The target is a tail assembly chaperone from Alcaligenaceae, or possibly one domain of it. Its binding site is a largely helical surface that mixes hydrophobic and charged side chains, bordered by strands and a loop.

Target sequence: MAFIPAKRPIVAFPISVSVYTEDGSTVELSFTAQYRRAQRQELTDLNDGAVNHGLRSMGREPIEREDGKPIPAWPYDSDDAFLVDRMVGWSGVQNASGGEKPFSKEALAEVLSDYPELVPALFRGFFKAHEGAREKN

Starting 74-residue minibinder: SPPRYGISAEDILFFVFRVAEAYKRRGDDDGSIDAQLAIAEDAYRFYEERGVEPDVPLEEFLRRAREVIEEVAR

Structure prediction before any mutation:
């Protein structure tokens, strides 16, 4: 197949988390998350900003860039807010009738409230989606 | 009471990985491994203290965190 460059506005990553049921057993939740693609500089800034945001939340000093260039302030009040901003879709999420649950930012917020285990997985999924299939971490 | 829930060690280790990459880009030397492991432990305990159970014990998590940090440093 010939390589025909095109704009790639969306990135996707498979999500799988194990959750505890009310009886203490586990069930695996699997679906594909879809995100608005970040361009290279934006992705670098988000990555560095997210690291320092995490460090600050634990009371630790931020890491500085070697060249002294500023890392943009992390603009999100929570990881949920980051996900609501960056996600644009999902596939493999079902409603009770068994059909595809439509994506909306409101539906996402409700799902994150009900399944907080998804927040770290979806956060990781954003950055992993930009790496392609080259390397496992 | 709210449902109990957990977190995959892979999600915490991803934060460890990003910290390690930031240390490498900063050009930090050999002394940073101990600092990064302290950060990894803090990240693990951050969830544990909030009732979010990591899926592996701390000892195993720290072994994996060291592997991640060393791999990035190569």
């Amino acid at each position: 197949m010939a390589f025909i460059p095109a704009k790639r506005p969306i990135v996707a990553f498979p999500i799988s988390v194990s959750v505890y049921t009310e009886d203490g057993s586990t069930v695996e939740l699997s679906f594909t998350a879809q995100y608005r693609r970040a361009q290279r500089q934006e992705l670098t800034d988000l990555n560095d900003g997210a690291v320092n945001h995490g460090l600050r939340s634990m009371g630790r000093e931020p890491i500085e860039r070697e060249d002294g260039k500023p890392i943009p302030a992390w603009p999100y009040d929570s990881d949920d807010a980051f996900l609501v901003d960056r996600m644009v879709g999902w596939s493999g999420v079902q409603n009770a009738s068994g059909g595809e649950k439509p994506f909306s930012k409101e539906a996402l917020a409700e799902v994150l409230s009900d399944y907080p285990e998804l927040v770290p997985a979806l956060f990781r999924g954003f950055f992993k989606a930009h790496e392609g299939a080259r390397e496992k971490n | 009471s709210p449902p109990r829930y957990g977190i995959s060690a892979e999600d915490i280790l991803f934060f460890v990985f990003r910290v390690a990459e930031a240390y490498k880009r900063r050009g930090d030397d050999d002394g940073s491994i101990d600092a990064q492991l302290a950060i990894a432990e803090d990240a693990y305990r951050f969830y544990e203290e909030r009732g979010v159970e990591p899926d592996v014990p701390l000892e195993e998590f720290l072994r994996r965190a060291r592997e991640v940090i060393e791999e990035v440093a190569r």

All structures and binding effects here come from computation, not measurement. Each candidate edits the template, the best binder so far, and is compared with it.

## Candidate 1: F14V and R25Y

In the binder's first helix, F14 lies against target R124, F127 and K128, and R25 forms a salt bridge with target D48. With F14V and R25Y, does the binder become less sticky?

Prediction: Yes, far less sticky, so the template stays. The complex has no reliable placement from which to read new contacts. Losing the ring, the charge pair or both could be responsible.

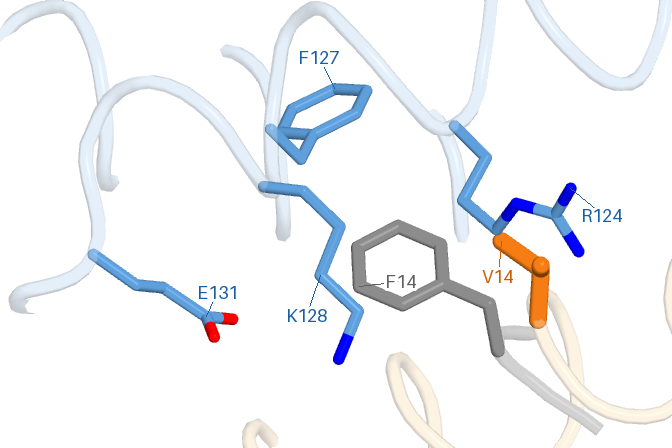
F14V beside target R124, F127, K128 and E131, with the old side chain gray, the new one orange and target residues blue. Each close-up shows one of several predicted models, with close polar atoms joined by dashes; the discussion ignores those that don't recur across predictions.

## Candidate 2: R18N and D34A

Binder R18, in the first helix, touches target V51, while D34, in the second, has no lasting target contact. What do R18N and D34A mean for engagement?

Prediction: Probably no change, and neither is kept. Asparagine still reaches target V51 and alanine stays clear of the target, suggesting that little is lost.

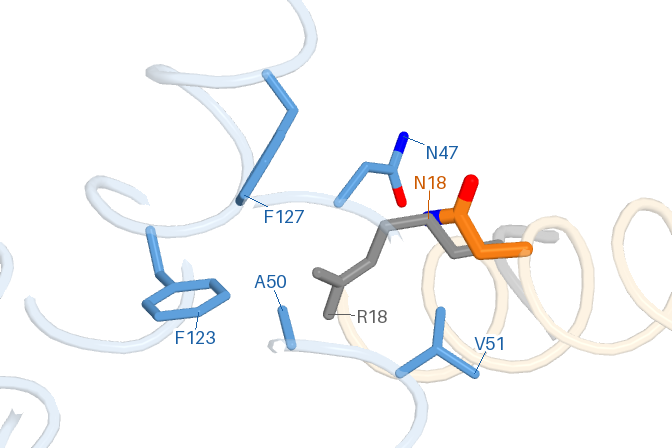
R18N with target N47, V51 and F127.

## Candidate 3: A22M and A38S

Binder A22, in the first helix, meets target I63, and A38, in the second, grazes target R60. What's the binding verdict on A22M and A38S?

Prediction: Favorable, with much stronger binding, and both enter the template. Methionine spans target D48, V51 and I63, serine hydrogen-bonds to target R60, and binder F46 gains contact with target S57. Better filling and the new hydrogen bond may both contribute.

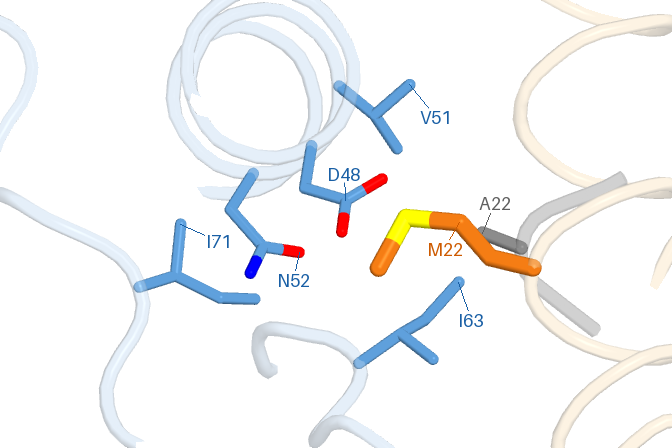
A22M among target D48, V51 and I63.

## Candidate 4: R18S and Y23L

Binder R18 now hydrogen-bonds to target N47, touches V51 and pairs with E131. Further along the helix, Y23 rests on target I63. How do R18S and Y23L look for binding?

Prediction: Unremarkable, with binding about unchanged and the template retained. Serine only brushes target N47 and V51, while leucine keeps the I63 contact. Arginine's polar links seem dispensable, perhaps because water competes for them.

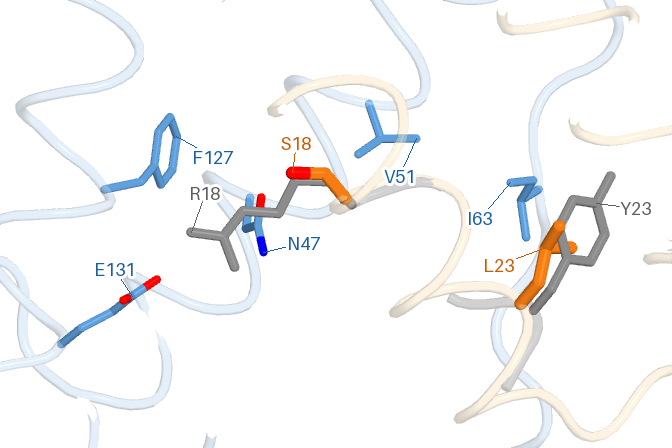
R18S and Y23L with target N47, V51, I63 and E131.

## Candidate 5: Y23L and E53R

Binder Y23 leans on target I63, and E53, in the second strand, has no persistent target partner. What's the call on Y23L with E53R: keep, cut or indifferent?

Prediction: Indifferent; binding is flat and the template stands. Arginine finds no partner either. Leucine still meets target I63, which apparently accepts an aliphatic neighbor as readily as a ring.

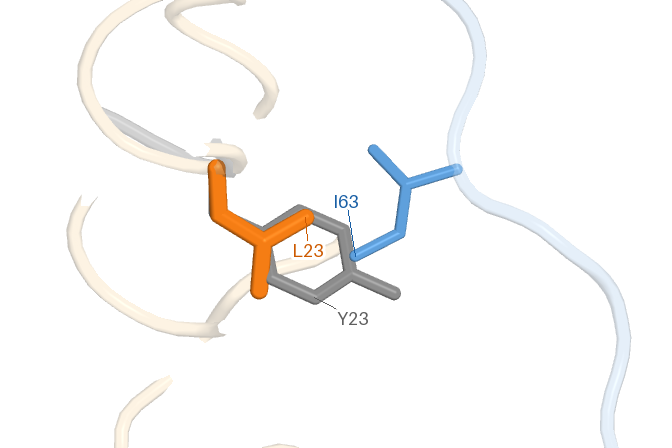
Y23L beside target I63.

## Candidate 6: F14Y and F15V

Binder F14 sits against target R124, F127 and K128, while F15 covers target V51, G54, L55 and M58. Would F14Y and F15V strengthen the grip?

Prediction: No, they weaken it and are dropped. Tyrosine preserves the ring's contacts and adds a hydrogen bond to target E131, but valine loses hold of the target. The likelier cause is the uncovered hydrophobic patch, where the side-chain-free target G54 leaves room for a ring.

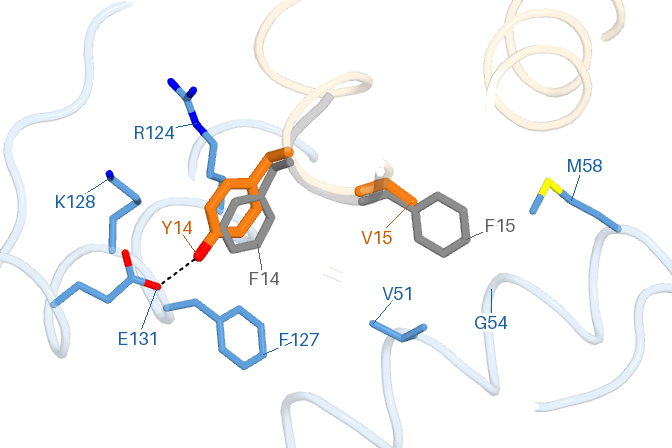
F14Y and F15V with target V51, G54, M58, F127 and E131.

## Candidate 7: R4H and D42E

Binder R4, in the opening loop, touches target Y20, and D42, in the second helix, forms a salt bridge with target R60. Do R4H and D42E make the binder less sticky?

Prediction: Yes, less sticky, and the template stays. Histidine loses target Y20, while glutamate keeps the bridge and adds contact with target M58. The lost contact may matter, but either edit could carry the cost.

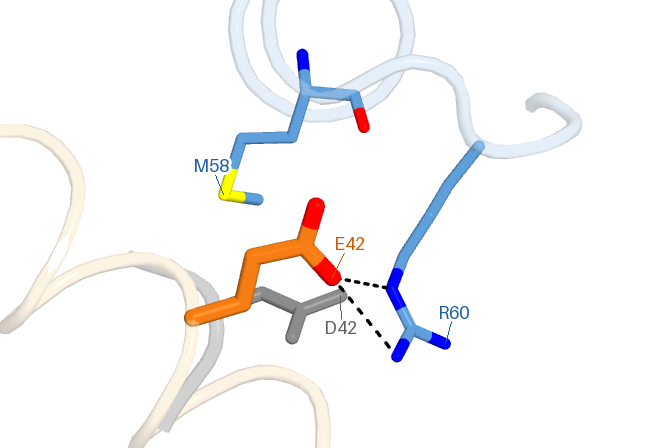
D42E near target M58 and R60.

## Candidate 8: F15A and A43V

Binder F15 covers target V51, G54, L55 and M58, and A43, in the second helix, skims M58. What follows for engagement from F15A and A43V?

Prediction: Probably weaker engagement, so neither is kept. Alanine makes no lasting contact, and binder F46 loses target S57. Binder V43 and D42 now meet target M58, but evidently cannot make up for the missing ring.

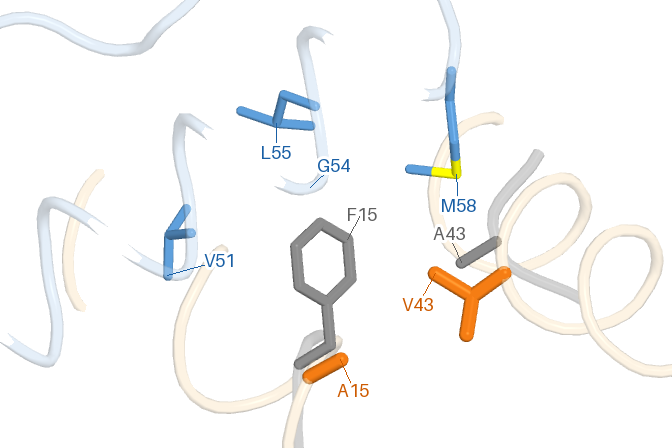
F15A and A43V with target V51, G54, L55 and M58.

## Candidate 9: M22V and A35T

Binder M22 spans target D48, V51 and I63, while A35, in the second helix, grazes target R60. What's the verdict on M22V and A35T?

Prediction: Unfavorable, with weaker binding, and M22 stays. Valine keeps target V51 and I63 but loses D48, threonine still only grazes R60, and binder R26 picks up target E66. Methionine's longer reach probably fills this space better.

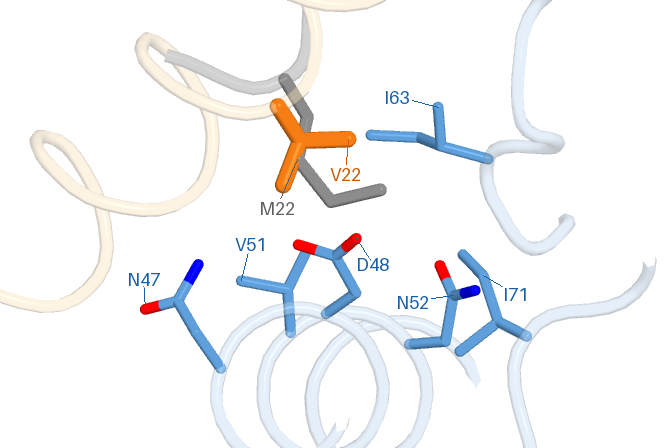
M22V among target D48, V51 and I63.

## Candidate 10: G6I and Y23L

Binder G6, in the first strand, hardly meets target E117, and Y23 rests on target I63. How do G6I and Y23L look for binding?

Prediction: Promising; binding improves and both join the template. Isoleucine lies across target S18, V19 and Y20, leucine keeps I63, and binder R4 and E53 gain hydrogen bonds to target Y20. Since earlier candidates with Y23L were flat, the likely source is isoleucine covering a strand surface that glycine left bare.

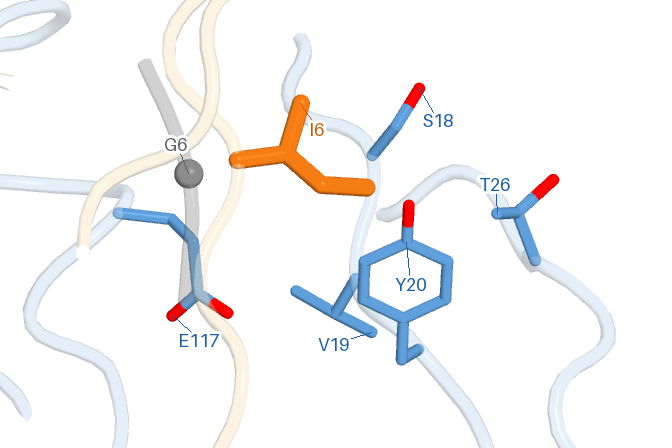
G6I with target S18, V19, Y20 and E117.

## Candidate 11: S1G and R4K

In the binder's opening loop, S1 has no regular target contact, while R4 lies against target Y20 and hydrogen-bonds to it. Are S1G and R4K a keep, a cut or indifferent?

Prediction: Indifferent; binding is flat and the template stands. Glycine stays free, and lysine touches target Y20 without the hydrogen bond, which seems to add little.

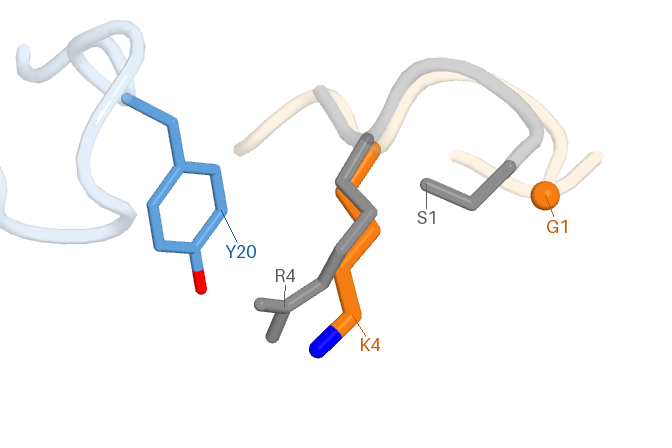
R4K and S1G, shown with target Y20.

## Candidate 12: D42S and F46Y

In the second helix, binder D42 pairs with target R60, and F46 lies on target S57 and M58. Would D42S and F46Y tighten the grip?

Prediction: No, binding stays roughly where it was, and neither is kept. Serine hydrogen-bonds to target R60 and tyrosine preserves the ring's contacts. A neutral polar partner apparently serves R60 well enough.

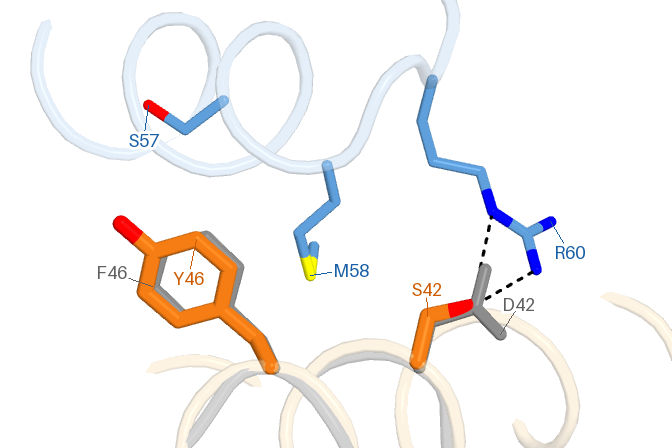
F46Y and D42S with target S57, M58 and R60.

## Candidate 13: R18S and E53R

Binder R18 hydrogen-bonds to target N47 and touches V51 and F127, while E53 hydrogen-bonds to target Y20. With R18S and E53R, is the binder less sticky?

Prediction: No, about equally sticky, so the template stays. Serine keeps a hydrogen bond to target N47, and the new arginine only brushes Y20. Binder P3 replaces R4 against target Y20, and binder I6 loses target S18. The contacts leave it unclear why these losses cost so little.

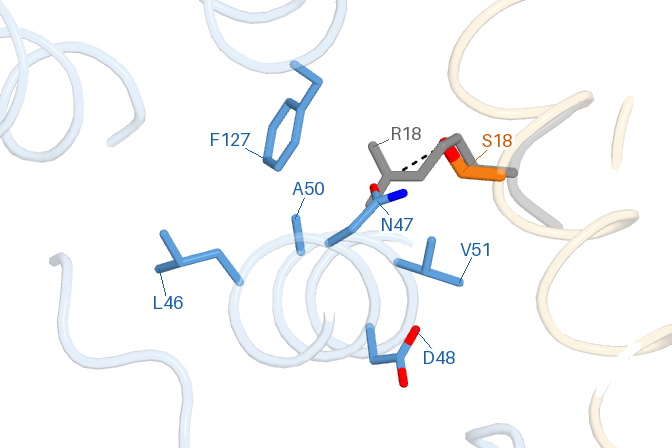
R18S with target N47, V51 and F127.

## Candidate 14: D34A and E53R

Binder D34 makes no sustained target contact, and E53 hydrogen-bonds to target Y20. What do D34A and E53R do to engagement?

Prediction: Probably nothing, and neither is kept. Alanine remains free, arginine skims target Y20, binder R4 lets go of Y20, and binder R26 gains target E66. The hydrogen bonds to Y20 again look optional.

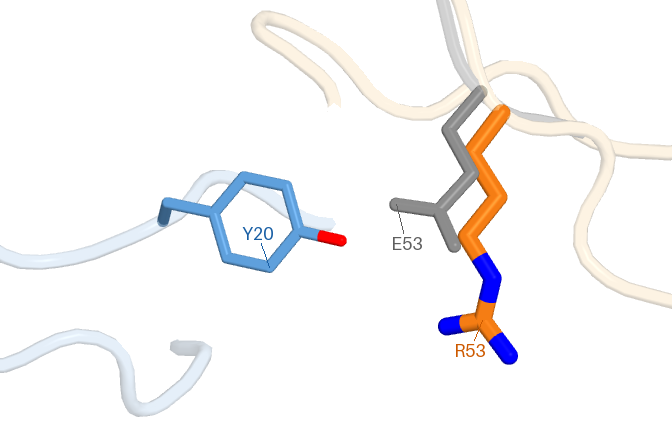
E53R beside target Y20.

## Candidate 15: E10L and R18Q

In the first helix, binder E10 forms a salt bridge with target R124, and R18 contacts target N47, V51 and F127. What's the verdict on E10L and R18Q?

Prediction: Indifferent, with no real change in binding, so the template stands. Leucine lies against target R124 and glutamine hydrogen-bonds to N47. The binder shifts: its R4 trades target Y20 for D79 and F123, and its Y5 trades target E117 for a backbone hydrogen bond with D79. Gains may offset losses.

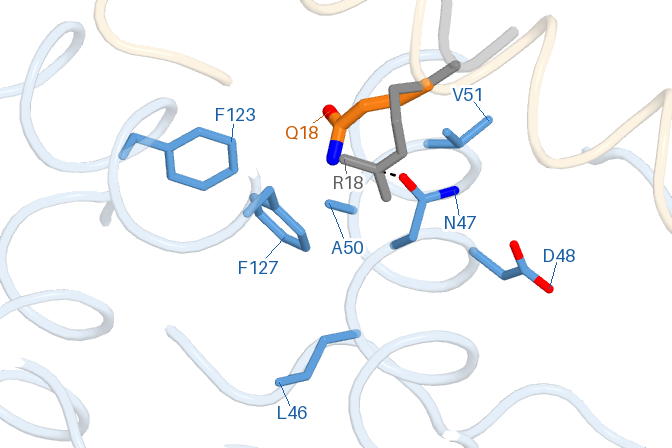
R18Q with target N47, V51, F123 and F127.

## Candidate 16: R4K and F14I

Binder R4 touches and hydrogen-bonds to target Y20, and F14 lies against target R124, F127 and K128. How do R4K and F14I look for binding?

Prediction: Poor; binding deteriorates sharply and both are dropped. Lysine only grazes target Y20, and isoleucine only grazes K128. R4K was tolerated alongside S1G, which points to F14I. A branched side chain probably cannot replace a flat ring against target F127 and the long stems of R124 and K128.

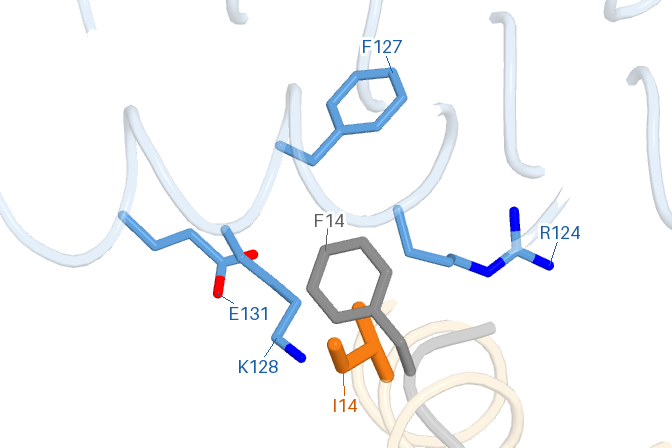
F14I with target R124, F127, K128 and E131.

## What the target wants

The best design is candidate 10, which carries G6I, A22M, Y23L and A38S. It has a confidently modelled interface and is predicted to bind far better than the start.

Final sequence: SPPRYIISAEDILFFVFRVAEMLKRRGDDDGSIDAQLSIAEDAYRFYEERGVEPDVPLEEFLRRAREVIEEVAR

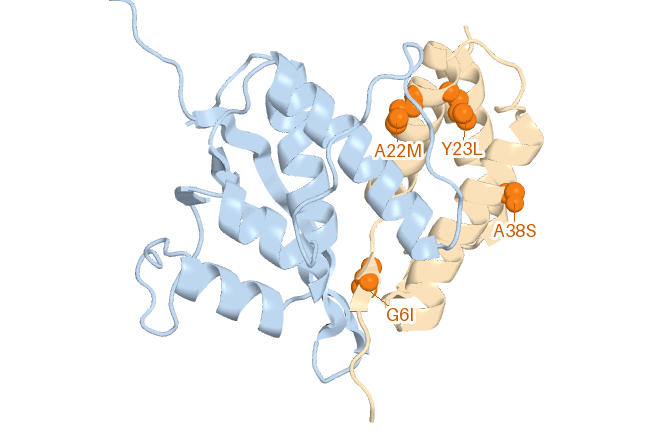
The final complex, with the target pale blue, the binder pale orange and side chains that differ from the start as orange spheres.

The predictions favor aromatic rings at binder position 14, against target R124, F127 and K128, and at 15, over target V51, G54, L55 and M58. They also favor a long, flexible hydrophobic side chain at 22, reaching target D48, V51 and I63, and isoleucine at 6, on the target strand from S18 to Y20. Serine at binder 38 gives target R60 a hydrogen-bond partner, though its benefit is not separated from that of M22.

Binder positions 18 and 53 appear tolerant, 23 accepts leucine or tyrosine, and 46 accepts phenylalanine or tyrosine. The salt bridges from binder 10 and 42 can give way to other contacts at little predicted cost.

Because every edit is tested in a pair, these assignments are inferences. The predictions argue against pairing R4H with D42E, against shortening binder M22, and most consistently against replacing the rings at 14 and 15 with smaller aliphatic side chains.